# Reading a nanobody's interface with a plant GDSL esterase/lipase

The starting design is a nanobody modelled against a GDSL esterase/lipase from Pentapetalae, which it contacts mainly through CDR2 and CDR3. Every structure and binding change here comes from computation, and none has been measured.

Target sequence: MTSQLAWTIEQLYQQGGRIFWIHNTGPLGCLPLCVGHKQPEPSDLDQNGCLKPYNEVAQEFNRQLKERVLNLRAQLSDAVLTYVDLYTAKYTLISEAEKYGFSDPLAQCCGSYGDSPFHCGRNTTVNGTEVIGGSCSNPSQYISWDSVHYSDAANQWVAQRIMDGSFSDPPVSITEACRKPPHF

Starting nanobody: DVQLVESGGGSVQAGGSLRLSCAASGKIYVNYAMGWFRQAPGKEREGVAAGRRYGPRKYYADSVKGRFTVSLDNAENTVYLQMNSLKPEDTALYYCAARPLYYGGPLEKEAYDYWGQGTQVTVSS

The two are predicted to dock like this:
Amino acid sequence: MTSQLAWTIEQLYQQGGRIFWIHNTGPLGCLPLCVGHKQPEPSDLDQNGCLKPYNEVAQEFNRQLKERVLNLRAQLSDAVLTYVDLYTAKYTLISEAEKYGFSDPLAQCCGSYGDSPFHCGRNTTVNGTEVIGGSCSNPSQYISWDSVHYSDAANQWVAQRIMDGSFSDPPVSITEACRKPPHF
Amino acid sequence: DVQLVESGGGSVQAGGSLRLSCAASGKIYVNYAMGWFRQAPGKEREGVAAGRRYGPRKYYADSVKGRFTVSLDNAENTVYLQMNSLKPEDTALYYCAARPLYYGGPLEKEAYDYWGQGTQVTVSS
């Protein structure tokens, strides 16, 4: 996967692209889809209740992605490649959920997993009655909308930190990332 | 079929302690997150404490933080509420409840599908 991204950047560069904004992968083990596995081993949970093996896969992917970005910077010396640490931004939100007005950082607002699981917005039959996958009444208190997608409130929180450069390498706002470097 | 059965309620003097127990069916315990709620006469039922059978996070109402502790015994499919430094304001009918494992808010009564019959706690001055 990291090789395919690097190849794509090289193709865009050959076509005149010079400014790249690159996001890494978030903490997969904190998604309701992943953490909602039945009976996880307690030793597989981190201090926030996320699945360590899934987050370790994401972290290894991010390590490899960063290495390729560094190599591309050396190869494409007149291009500007900004590496954005989405993993750390999202994991910070998970670990400090209560500070930012979110409740259970691992719970989803729409859909359910459990004895009678249902997907968000999908019909299912319970005791011969059709039911629609419901949503919670207060979506702004959830990080996760459904099993894989963040809520509007959580997306806004992440976007603000991404746009101001708090999680960028180099640490640059998105408006500054479009500027031509001084030596070129 | 009985799903959630509370016990351990009773009368105690202010400053005392009680431990509530909730025996859950294995199907409920394995597939649901557990919570404790209470209802005083003339008041709305309110969330008190909640947790999952695995994971580090426990949730508490501000009014009970530092005094109450929720814990789970996975071997017995049992949820406990240890209540210390009890106040007359803690007098209520206490309910054990279960919500889908990763759905809804831990202290939101509307997220909970299953409810016990309740056990009375009375704290005298």

Residues are numbered sequentially along each chain, without an antibody numbering scheme, and all mutations are in the binder.

In CDR2, Arg57 forms a salt bridge with the target's Glu98, while Tyr54 rests on the target's Pro42. The binder's Arg52, Tyr59, Arg99 and Pro106 gather around the target's Asp104. CDR3 runs along the target loop from Gln108 to Ser112 and also reaches the target's Tyr142. Each variant is compared with the best design so far, initially this one.

## CDR2 and the neighbouring CDR3 backbone

In which direction does R57L push binding?

Sharply downward, by prediction. The binder's Arg57 pairs with the target's Glu98 and hydrogen-bonds to Asn48 and the backbones of Ile94 and Ser95. With leucine, the model finds no reliable placement for the nanobody. A short hydrocarbon side chain supplies neither charge nor hydrogen-bond donors, which probably explains the loss.

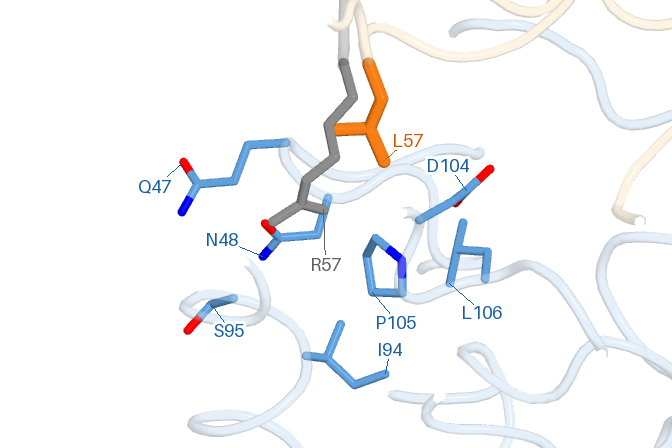
R57L near target Asn48, Ile94, Ser95 and Pro105, with the old side chain gray, the new one orange and target residues blue. In every panel, a dashed line is a polar contact in that particular model; the text goes by what most predictions agree on, which may be fewer bonds.

How would R52P together with G104N change the binder's engagement with the target?

It is predicted to weaken engagement. In CDR2, proline gives up Arg52's salt bridge and only grazes the target's Asp104. In CDR3, Gly104's backbone hydrogen bond to the target's Gln108 gives way to one from Asn104's backbone to the target's Tyr113, plus packing on Tyr142. The nanobody also sits differently, and either mutation could be responsible.

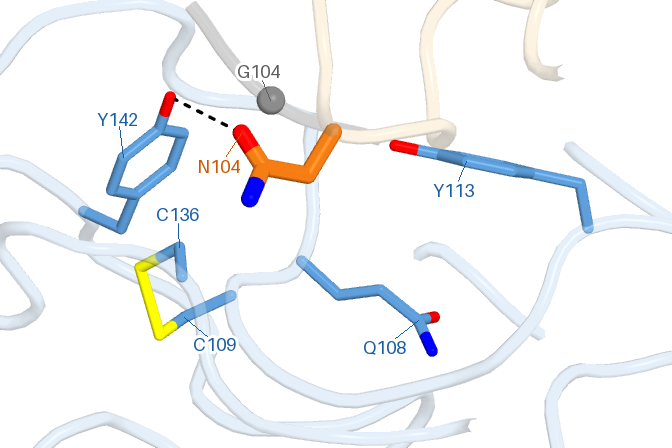
G104N beside target Gln108, Tyr113 and Tyr142.

What happens to binding in the variant with Y54N and Y59N?

Predicted binding goes down. The binder's Asn54 still touches the target's Pro42 and adds a hydrogen bond to the Pro40 backbone. Asn59 trades tyrosine's contacts with the target's Asp104 for a bond to the Ser103 backbone. Nearby, the binder's Arg57 loses its salt bridge and its bond to the target's Ser95. The new hydrogen bonds apparently cannot make up for these losses.

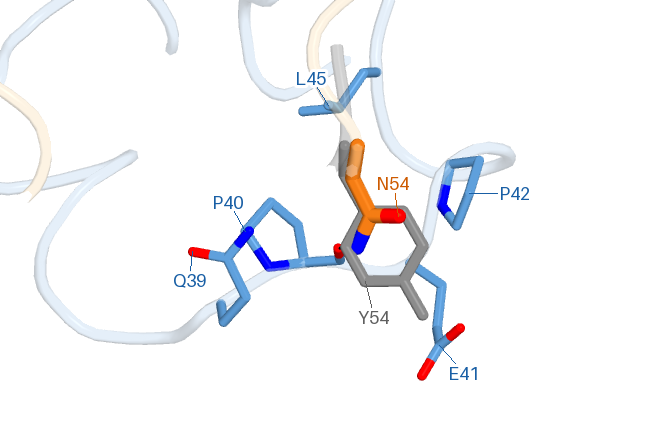
Y54N beside target Pro40, Pro42 and Leu45.

## The loops around the target's Asp104 and Tyr142

Should I prioritize Y32W with G105L when choosing which binders to make?

Yes; predicted binding rises, and this becomes the best design so far. In CDR1, Tyr32 rests on the target's Asp115, whereas tryptophan finds no lasting contact. In CDR3, Leu105 keeps glycine's backbone hydrogen bond to the target's Tyr142 and adds packing against Ser103, Gln141 and Tyr142.

The pose shifts too, bringing the binder's Tyr29 onto the target's Gln39 and Val30 onto Pro40 and Pro42, while the binder's Pro56 draws away from the target's Gln47 and Asn48. Leucine's added surface is a plausible benefit, but the two mutations cannot be credited separately.

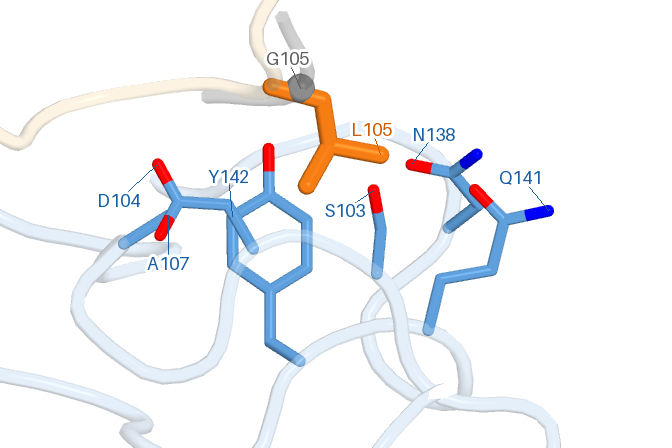
G105L beside target Ser103, Gln141 and Tyr142.

Could you say whether Y54D with G104S is a favourable change for binding the target?

It is predicted to be strongly unfavourable. Beforehand, the binder's Tyr54 lies on the target's Pro42 and Gly104 bonds to the Gln108 backbone; afterward, no dependable pose emerges. Aspartate is a poor chemical substitute for a ring resting on proline, though serine may share the blame.

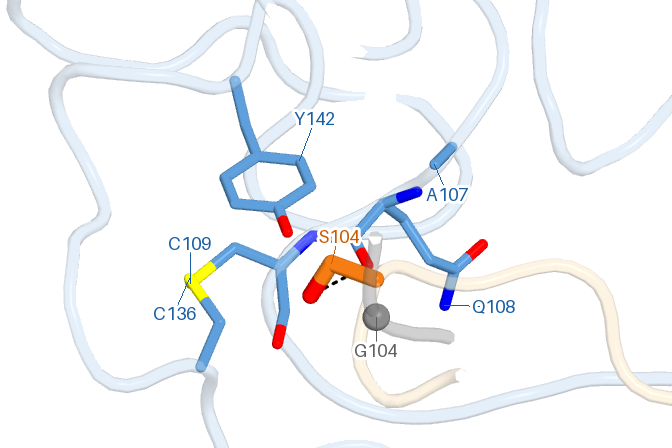
G104S beside target Gln108, Cys136 and Tyr142.

True or false: relative to the best design so far, Y59H would favour binding.

False; predicted binding falls steeply. Histidine keeps tyrosine's packing on the target's Asp104 and adds a hydrogen bond to the Ser103 backbone. However, the binder's Arg57 loses the target's Glu98, and Tyr102 loses the target's Gly36. That salt bridge also disappears in the variant containing Y59N, suggesting that Tyr59 helps hold CDR2 in position.

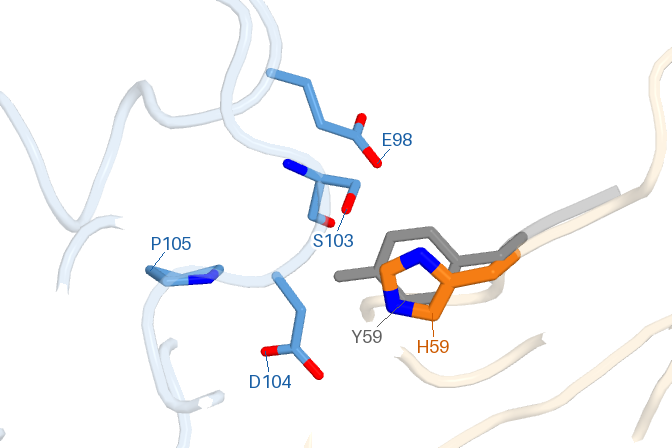
Y59H beside target Glu98, Ser103 and Asp104.

In which direction does G104L push binding?

Upward, in the model, so Leu104 is carried forward. It preserves the backbone hydrogen bond to the target's Gln108 and adds packing on Cys136. The binder's Tyr103 now packs on the target's Gly134 and bonds to its backbone, and Tyr54 reaches the target's Leu45. This position evidently has room for a side chain, and a nonpolar one seems to suit the neighbouring cysteine.

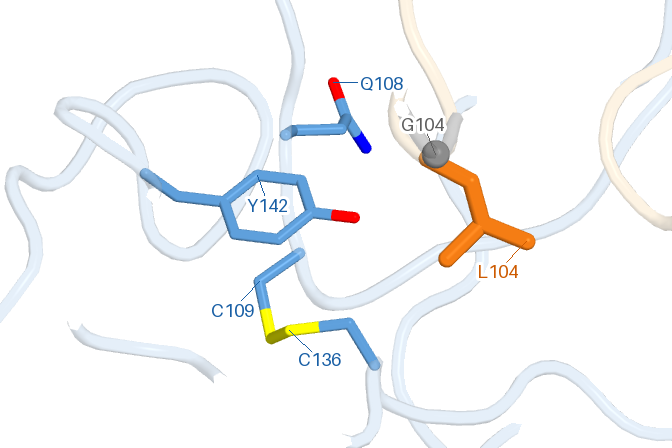
G104L beside target Gln108, Cys109 and Cys136.

How would P106D change the binder's engagement with the target?

It is expected to weaken engagement greatly. The binder's Pro106 lies against the target's Asp104, and the variant cannot be placed with confidence. Aspartate would set one negative charge beside another and remove proline's restraint on CDR3; both effects could contribute.

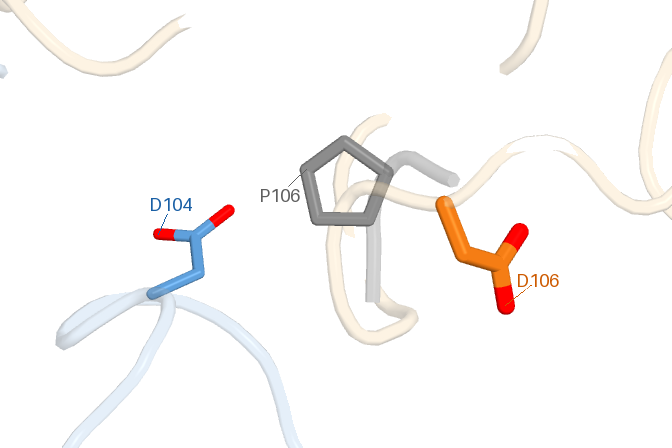
P106D beside target Asp104.

## CDR1, CDR2 and the tip of CDR3

What happens to binding in the variant with Y29A and P56S?

It is computed to go down. In CDR1, Tyr29 packs on and hydrogen-bonds to the target's Gln39, which alanine hardly reaches. In CDR2, proline and serine alike only brush the target's Gln47. The binder also loses hydrogen bonds from Asn31 to the target's Lys38 backbone and from Glu108 to the target's Tyr142. Removing the tyrosine is the more visible cost, although serine could also loosen its loop.

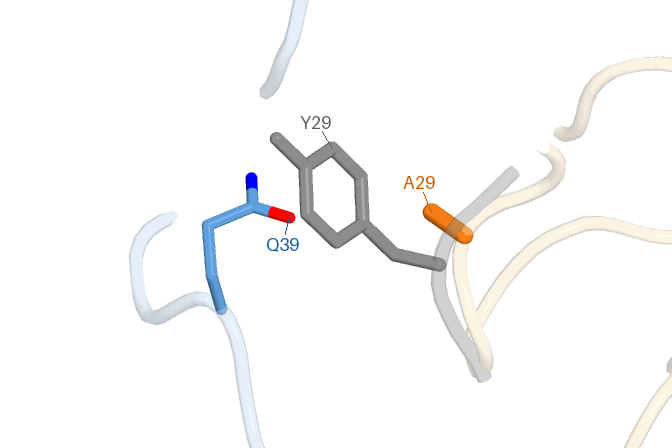
Y29A beside target Gln39.

Should I prioritize Y103N when choosing which binders to make?

No; predicted binding drops heavily. The binder's Tyr103 spreads across the target loop from Cys109 to Tyr113 and also contacts Gly134. Asparagine packs only on Cys109 and Gly111, though it forms new hydrogen bonds involving the target's Gly111 and Tyr142. A broad ring appears to cover this surface in a way that a small amide cannot.

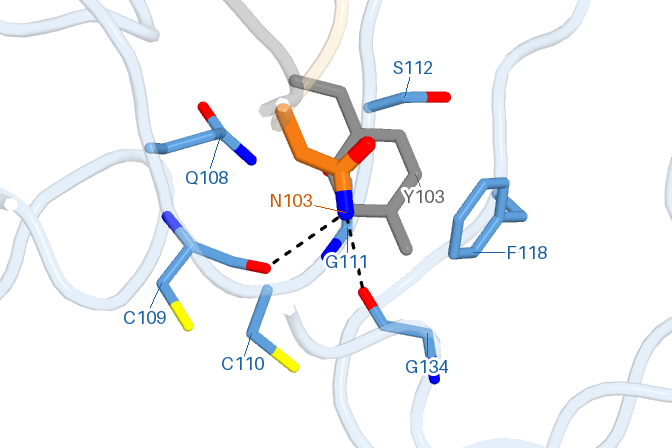
Y103N beside target Cys109, Gly111, Ser112 and Gly134.

Could you say whether R57G is a favourable change for binding the target?

The prediction is strongly unfavourable. Glycine removes the side chain that links the binder to the target's Asn48, Ile94, Ser95, Glu98 and Pro105, and no convincing pose remains. Since leucine gives the same result, the site probably needs arginine's reach and polar tip, beyond mere bulk.

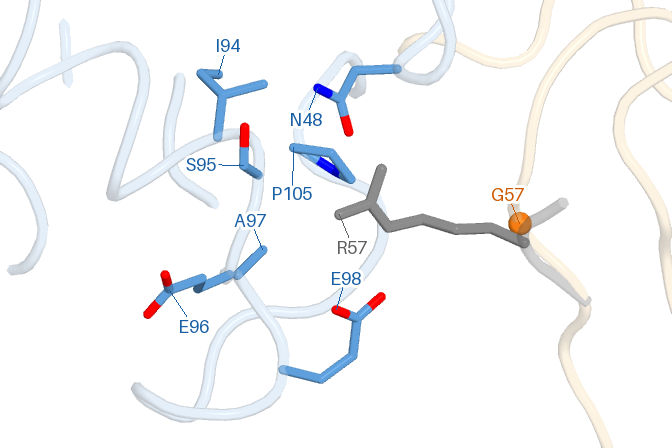
R57G, laid onto the earlier design's pose, near target Asn48, Ile94, Ser95 and Glu98.

True or false: relative to the best design so far, G55S would favour binding.

False; predicted binding is about the same, so glycine stays. The binder's Gly55 only skims the target's Gln47, and serine makes no consistent contact. Neighbouring Tyr54 loses its packing on the target's Leu45, with little apparent cost.

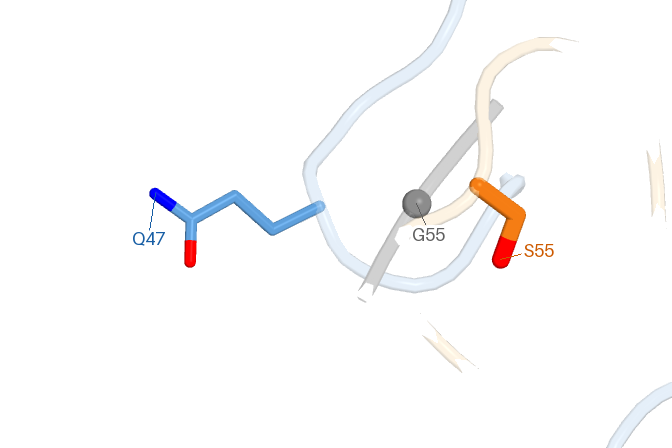
G55S beside target Gln47.

In which direction does V30Y push binding?

Downward, according to the model. The binder's Val30 nestles against the target's Pro40, Pro42 and Leu45, whereas tyrosine touches only Pro42. A compact, branched side chain seems to fit this nonpolar patch better than a long aromatic one.

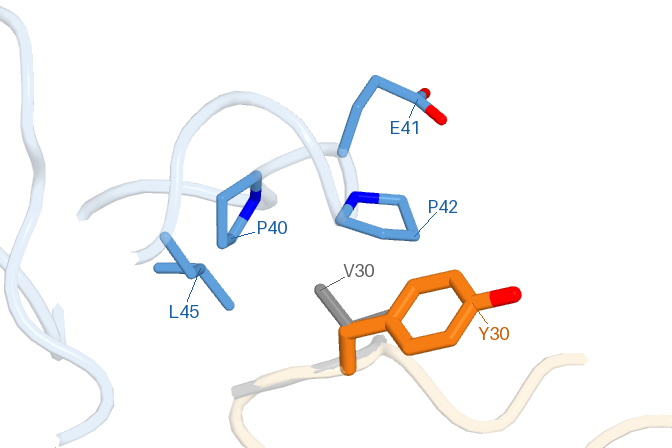
V30Y beside target Pro40, Pro42 and Leu45.

## Along CDR3 and back to CDR1

How would E108H change the binder's engagement with the target?

It is predicted to weaken engagement severely. The binder's Glu108 hydrogen-bonds to the target's Tyr142, and with histidine the model settles on no trustworthy pose. A carboxylate is a good partner for a tyrosine hydroxyl, but that bond alone may not explain so large an effect.

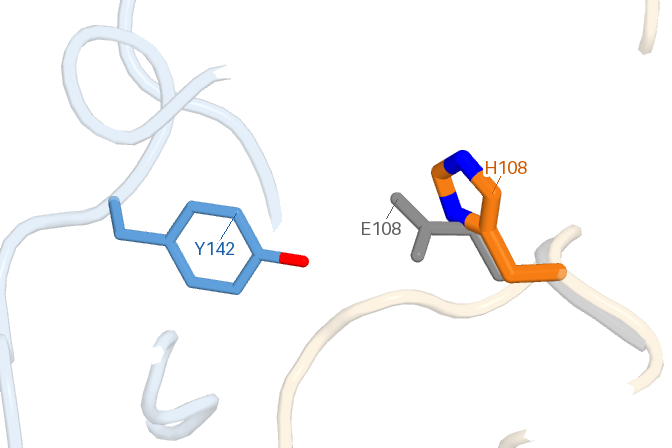
E108H, laid onto the earlier design's pose, near target Tyr142.

What happens to binding in the variant with V30I and Y103N?

Predicted binding goes far down. The binder's Ile30 retains valine's contacts with the target's Pro40, Pro42 and Leu45. Asn103 keeps only the target's Ser112 from tyrosine's wide footprint. Y103N causes a large drop by itself, so it is the likely cause here, and isoleucine's own effect remains unknown.

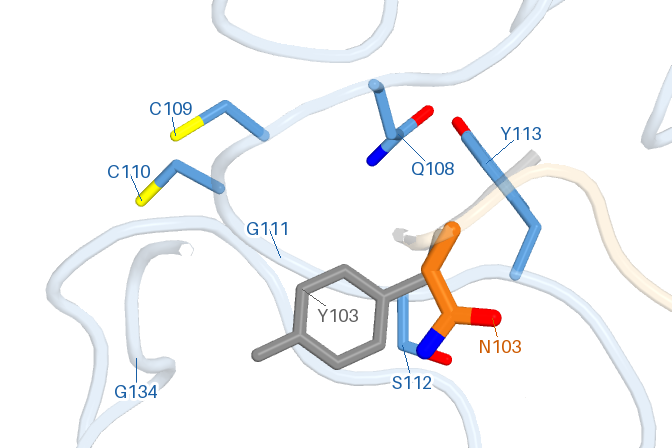
Y103N beside the target loop from Gln108 to Tyr113, and Gly134.

Should I prioritize L101G when choosing which binders to make?

Yes; binding is predicted to rise, and the mutation is kept. The binder's Leu101 scarcely meets the target's Gly36, and glycine just grazes the target's Gly114. The binder's Val30 also loses contact with the target's Leu45. These contacts do not explain the gain, though glycine might let CDR3 settle with less strain.

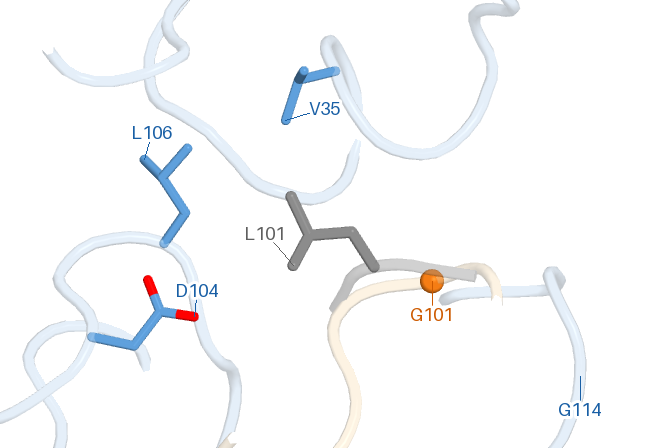
L101G near target Val35, Leu106 and Gly114.

## The whole interface

The best design overall carries Y32W, L101G, G104L and G105L. Its predicted binding is far better than that of the starting design, and its interface is modelled with confidence.

Final nanobody: DVQLVESGGGSVQAGGSLRLSCAASGKIYVNWAMGWFRQAPGKEREGVAAGRRYGPRKYYADSVKGRFTVSLDNAENTVYLQMNSLKPEDTALYYCAARPGYYLLPLEKEAYDYWGQGTQVTVSS

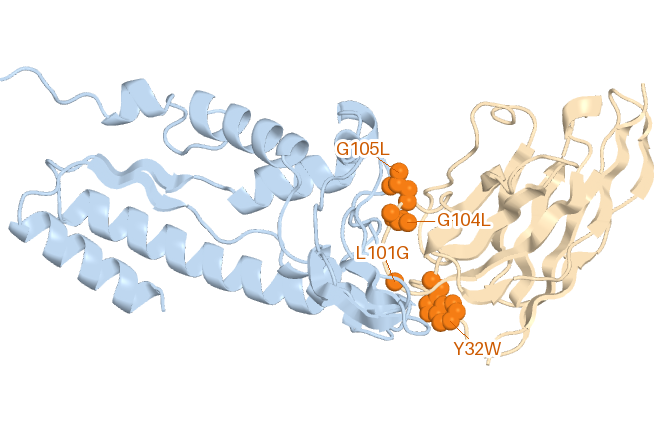
The final complex, with the target pale blue, the binder pale orange and side chains that differ from the start shown as orange spheres.

In CDR2, the predictions favour arginine at 57, reaching the target's Glu98 and nearby backbone, with tyrosine at 59 beside it. Around the target's Asp104, they favour Pro106 and, on evidence from a paired mutation, Arg52.

In CDR3, they favour tyrosine's broad ring at 103, glutamate at 108 and glycine at 101. Leucines at 104 and 105 add nonpolar packing near the target's Cys136 and Tyr142 while preserving backbone hydrogen bonds, although only Leu104 is tested alone. On the target's Gln39 to Leu45 stretch, the preferred binder residues are a compact valine at 30 and, less certainly, tyrosines at 29 and 54.

The predictions argue against stripping the charge from position 57, placing an acid against the target's Asp104, or putting tyrosine at 30. They also disfavour trading the binder's interface tyrosines for smaller polar residues, even when a new hydrogen bond appears.